Target, L-2,4-diaminobutyric acid acetyltransferase from Actinomycetes: MEIVYREPTVSDASAAHELVAGTEELDLNSWYYYALMFRDFADTSMVVTVDDVFAGFVTGFVKPGDASTLFLWQTATTRDHGVAGLGLGLLTALVESVLADTGADFVEATVDPGNKAIGMQFRLLARALGADRVESPAFDAVEFAGLQHDEMTIRIGPLR

Starting minibinder, 63 residues: SFRANFDDEAENNVKQLIKMAKEKEDKDGKTIEERFEDLLKDLMDDDEEAIEEFLKLYRAMMR

Folding the sequences together gives this model.
């Protein structure tokens, strides 16, 4: 079983869009989001394949107002890839790649604090990176139509 | 927001933690479930609701 983590290209956008469209839990973005993220933010995004089959992705960017921080936007893996810890491996590979190429020293995401699986994933990521994990408020649900619960920021770092 | 497939990610997280429990040296004669629980509690710290949910999932996956 061969696992490959690589920088995406625009040709990966259709597979990422289809993956998210097939889920019930993720916010589906337009195909345009995946195309632009993989074209213009390829160096802060990543794709994973298993035996040459698309198995997942993560999109992200270095915050414009904070060059020390990689922000993770969306990630998903396919249901049938057969690899324990593939999602953790993908996030770890992206963070390590971005550290090598930029001055980033922190990684952040916003999450639903009621999503315990995502909570565990970021705790595992922090341990894999040997870094502290801090939670703080991100977005209050009362401020945004359609937001069902408050969002929390998870910030991991310093990554050294 | 950063979201993943809830049920698939929870099972993948449990599988990863089982892998870590199996790789951990068994100095105390602990079962895999006991080592899984130890790792889970260390990882999730004071989130008792999450610990209970993941233990239930582990047991369901193991039968």
């Amino acid at each position: 079983m061969e696992i490959v983590y690589r920088e995406p290209t625009v040709s990966d956008a259709s597979a990422a869009h289809e993956l998210v469209a097939g889920t019930e839990e993720l916010d589906l973005n337009s195909w345009y989001y995946y195309a632009l993220m993989f074209r213009d933010f390829a160096d802060t995004s990543m794709v994973v394949t298993v035996d040459d089959v698309f198995a997942g992705f993560v999109t992200g960017f270095v915050k414009p107002g904070d060059a020390s921080t990689l922000f993770l936007w969306q990630t998903a893996t396919t249901r049938d890839h057969g690899v324990a810890g593939l999602g953790l491996g993908l996030l770890t590979a992206l963070v390590e790649s971005v550290l090598a190429d930029t001055g980033a020293d922190f990684v952040e995401a916003t999450v639903d604090p009621g999503n315990k699986a995502i909570g565990m994933q970021f705790r595992l990521l922090a341990r894999a990176l040997g870094a502290d994990r801090v939670e703080s408020p991100a977005f209050d649900a009362v401020e945004f139509a359609g937001l069902q619960h408050d969002e929390m920021t998870i910030r991991i770092g310093p990554l050294r | 927001s950063f979201r993943a497939n809830f049920d698939d990610e929870a099972e993948n997280n449990v599988k990863q933690l089982i892998k870590m429990a199996k790789e951990k040296e068994d100095k105390d004669g602990k079962t895999i479930e006991e080592r899984f629980e130890d790792l889970l509690k260390d990882l999730m710290d004071d989130d008792e609701e999450a610990i209970e949910e993941f233990l239930k999932l582990y047991r369901a996956m193991m039968r």

The site combined target strands around W73 and T110, loops around E25 and G85, and a helix running from K116 to R127. The binder began with its N-terminal loop against the strands and all three of its helices touching the target helix. All structures and binding outcomes here were computed, with no affinity measurement behind them. Each variant was compared with the parent, the best design up to that point.

The F2I+A10L+Q16R variant was predicted to be strongly detrimental. Binder F2 had nestled among target L72, T75, L91, A109, I118 and F122, while A10 and Q16 lay near target A117 and L88, respectively. The variant could not be placed reliably on the target, so its contacts offered no explanation.

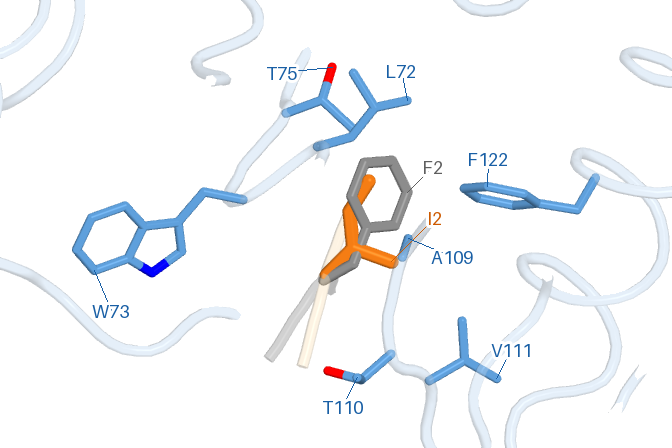
F2I near target L72, T75 and F122, with the old side chain gray, the new one orange and target residues blue. Here and below, any dashes link polar atoms that lie close in one sampled model; the discussion ignores those that don't recur across predictions.

The modelled grip of E9V+N12D was tighter, and it became the parent. V9 reached target I118 and Q121 in addition to A117, while D12 formed hydrogen bonds to the target backbone at G85, L86 and G87, a stretch N12 had only grazed. Both could have helped, since valine suits a nonpolar patch and a carboxylate suits a row of backbone NH groups.

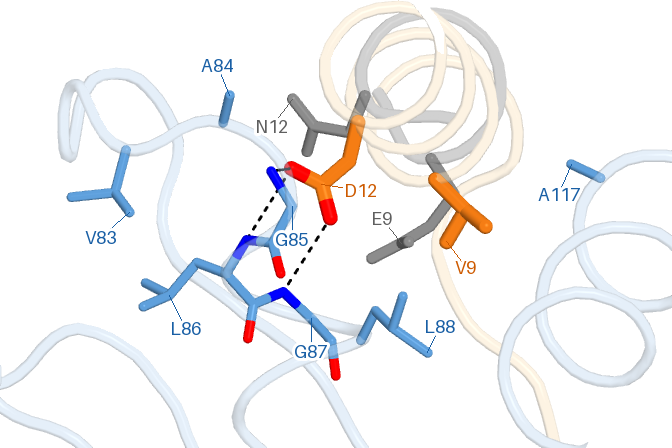
N12D and E9V beside target G85, L86, G87 and A117.

Predicted affinity following S1Q+D12Y+E53R was lower. Q1 gained a hydrogen bond to target E151, and R53 remained peripheral. Y12 rested against target H81, V83 and A84 but surrendered the aspartate's backbone bonds, a plausible source of the loss.

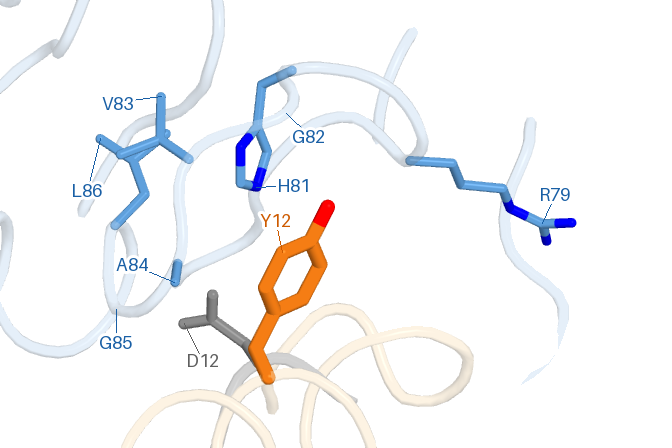
D12Y beside target H81, V83, A84 and G85.

For M20R+E53R, the prediction was a loss of affinity. R20, like the methionine before it, only brushed target L124, and R53 settled against target K116. Adding positive charge near a helix bearing lysine and arginines may have been unfavorable.

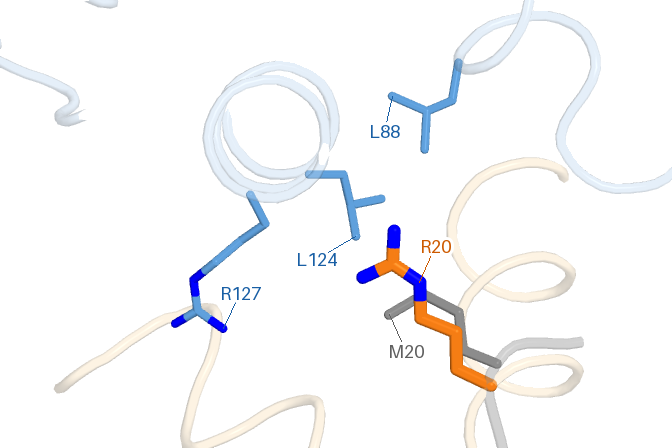
M20R near target L88, L124 and R127.

With N5S+L40A+E53M installed, the design was expected to be a superior binder, and it became the parent. Position 5 moved from target T23 to L26 and formed a backbone hydrogen bond with target T75. M53 lay along target K116 without adding charge, while position 40 remained marginal. The separate contributions could not be resolved.

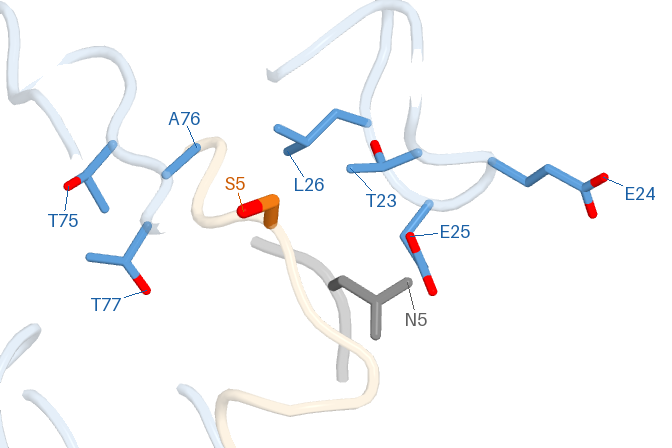
N5S among target T23, L26 and T75.

The computed verdict on D7A+N13S was detrimental. A7 removed a negative charge close to target E25 and gained a backbone bond to it. However, N13 had bonded to the backbone of target A117 and touched M120, and the shorter serine apparently could not maintain either contact.

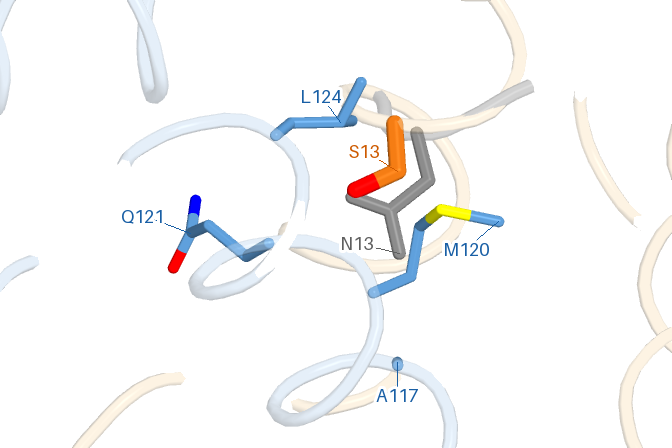
N13S facing target A117, M120, Q121 and L124.

The E11Q+L43R variant's predicted grip was looser. Q11 gave up a salt bridge with target R79. R43 kept the leucine's contacts with target M120 and L124 but brought positive charge close to R127. Either electrostatic change could have been costly.

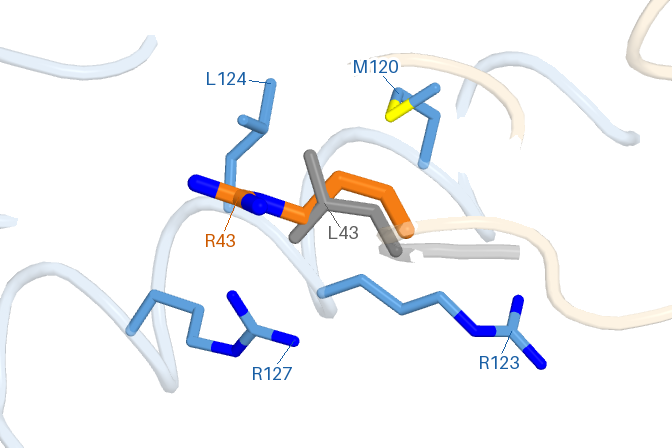
L43R near target M120, R123, L124 and R127.

Modelled affinity after F2A+M20N+F54L was much lower. A2 lost the ring's nonpolar contacts and the backbone bond to target T110, bonding to W73 instead. N20 let go of target L124 and R127, whereas L54 still met M120. The emptied pocket at position 2 was the likeliest cause.

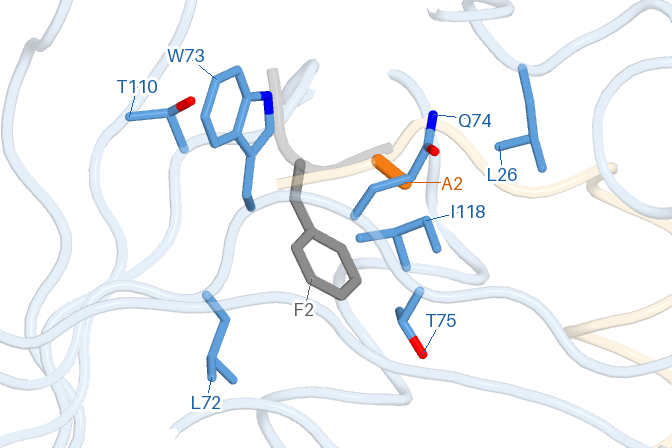
F2A beside target L72, W73, T75 and T110.

S5A+D12S brought a predicted loss of affinity. A5 lost the backbone bond to target T75, and S12 made no lasting contact where aspartate had bonded to target G85 and G87. Being small and polar seemed insufficient at position 12.

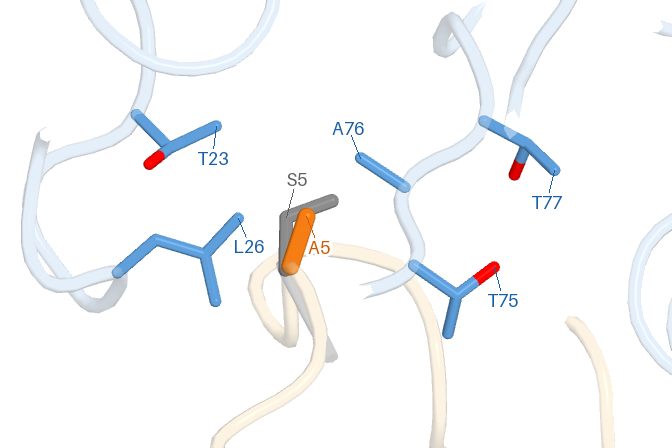
S5A near target L26, T75 and A76.

R3Q+F6P was expected to make a far superior binder, and it became the parent. Q3 exchanged a salt bridge with target D27 for a hydrogen bond to that residue's backbone, while keeping the backbone pairing with target W73 and T75. Position 6 shifted from target A76 and T77 to E25. Proline fits well at the start of a helix and may have steadied the adjoining loop, although neither replacement was tested alone.

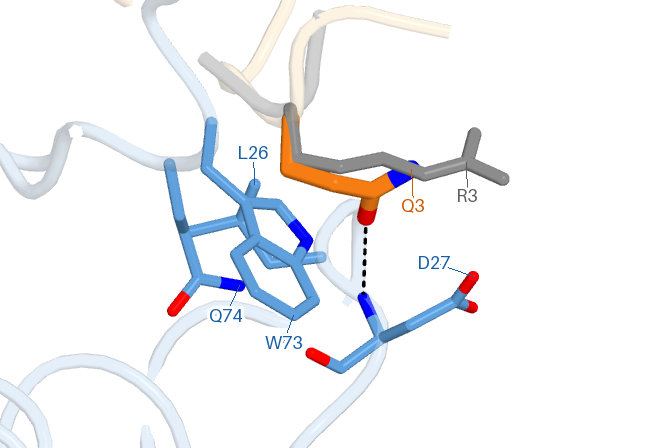
R3Q beside target D27, W73 and Q74.

The F2L+A4D+S5A variant was judged strongly detrimental in the prediction. L2 retained much of the pocket but lost target W73 and L91, and A5 lost the serine's hydrogen bond to target E25. D4 gained a bond to target N115, which apparently could not offset the weakened contacts on either side.

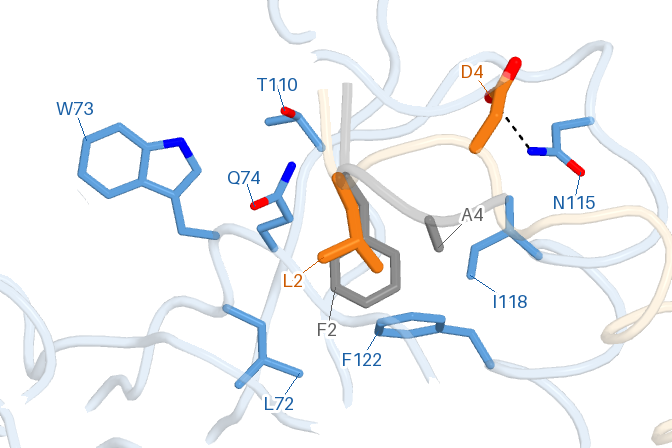
F2L and A4D near target L72, W73, N115 and F122.

The computed grip of F2T+K15L+L43I was looser. T2 bonded to the backbone of target L72 and T110 but no longer reached T75, L91 or F122. L15 stayed against target A84, and I43 exchanged target L124 for R127. Polar bonds seemed a poor substitute for filling the pocket.

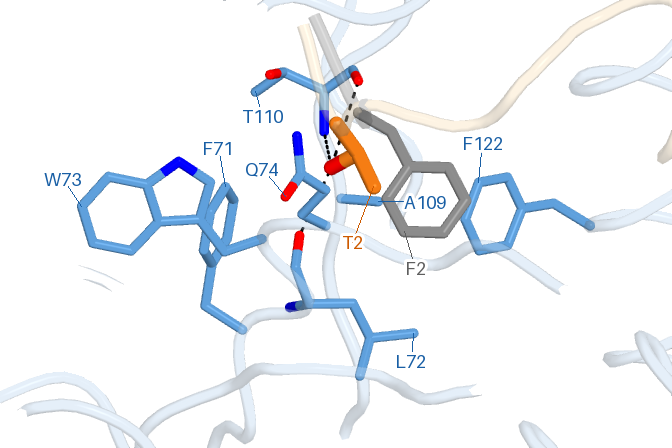
F2T among target L72, W73, T110 and F122.

Predicted affinity following P6W+D8S+L39M was much lower. W6 added contact with target A117, S8 traded a salt bridge with target R79 for hydrogen bonds to T77, and M39 made no persistent contact. Binder S1 also lost its bonds to target D112 and E151, suggesting that the N-terminal loop had been disturbed.

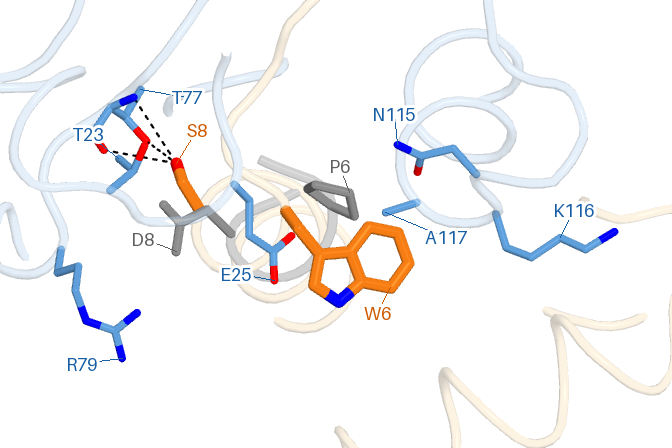
P6W and D8S near target E25, T77, R79 and A117.

For S1H+D12L+L43F, the calculation gave a large loss of affinity. H1 kept its bonds to target E151 but lost the one to D112, and F43 added target R127 to the leucine's contacts. L12 could not reproduce the aspartate's hydrogen bonds along target G85 to L88, which probably mattered most.

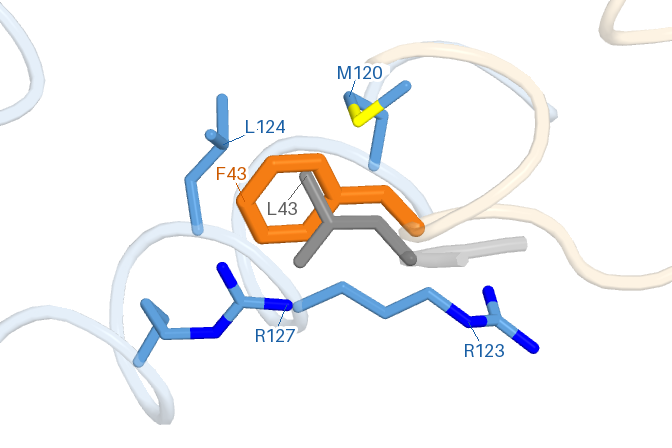
L43F against target M120, R123, L124 and R127.

With D7A+V9I+K15Q installed, the design was predicted to be a roughly equivalent binder, and the parent was kept. A7 removed a like charge near target E25, I9 touched the same target residues as valine, and Q15 gained a bond to the backbone of target G85 as binder D12 lost one. The result suggested that the earlier D7A+N13S loss came mainly from N13S.

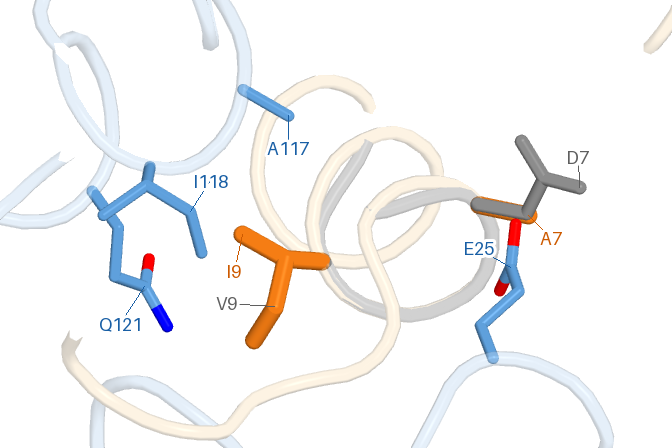
V9I and D7A near target E25, A117, I118 and Q121.

The modelled verdict on F2R+D8Y was detrimental. R2 left the nonpolar pocket to form salt bridges with target D27 and E151, while Y8 still touched target R79 but could not pair with its charge. The new ion pairs apparently did not repay these losses.

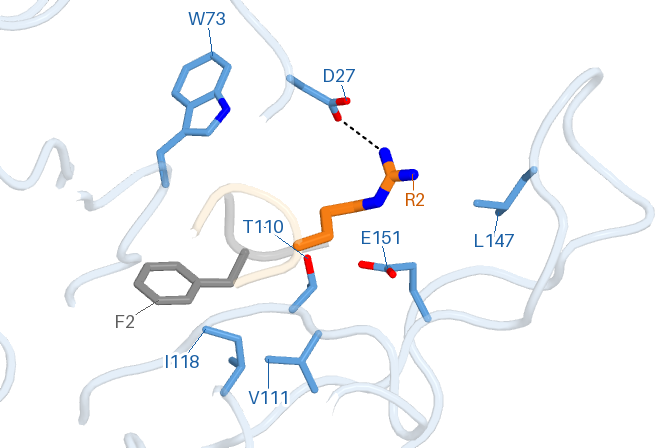
F2R near target D27, W73 and E151.

The best design overall carried R3Q+N5S+F6P+E9V+N12D+L40A+E53M and was predicted to bind far better than the starting one, with a confidently modelled interface.

Final sequence: SFQASPDDVAEDNVKQLIKMAKEKEDKDGKTIEERFEDLAKDLMDDDEEAIEMFLKLYRAMMR

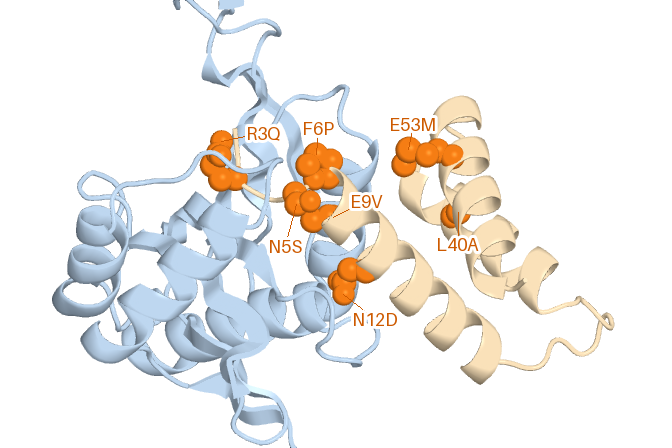
The final complex, with the target pale blue, the binder pale orange and side chains that differ from the start as orange spheres.

The predictions favored two binder anchors: phenylalanine at position 2, filling the target pocket around L72, L91 and F122, and aspartate at 12, accepting hydrogen bonds from the target backbone at G85 to L88. Every variant that replaced either fared worse, though always alongside other replacements. Between the anchors, the favored residues were glutamine at 3, with its backbone paired to the target strand, serine at 5, proline at 6, aspartate at 8 facing target R79, and valine or isoleucine at 9.

Along the target helix, the predictions favored binder N13 for its backbone bond to A117, and nonpolar side chains at binder positions 20, 43 and 53. They argued against placing arginine at those three positions, near the target's own positive charges, and against giving up either anchor for new contacts elsewhere.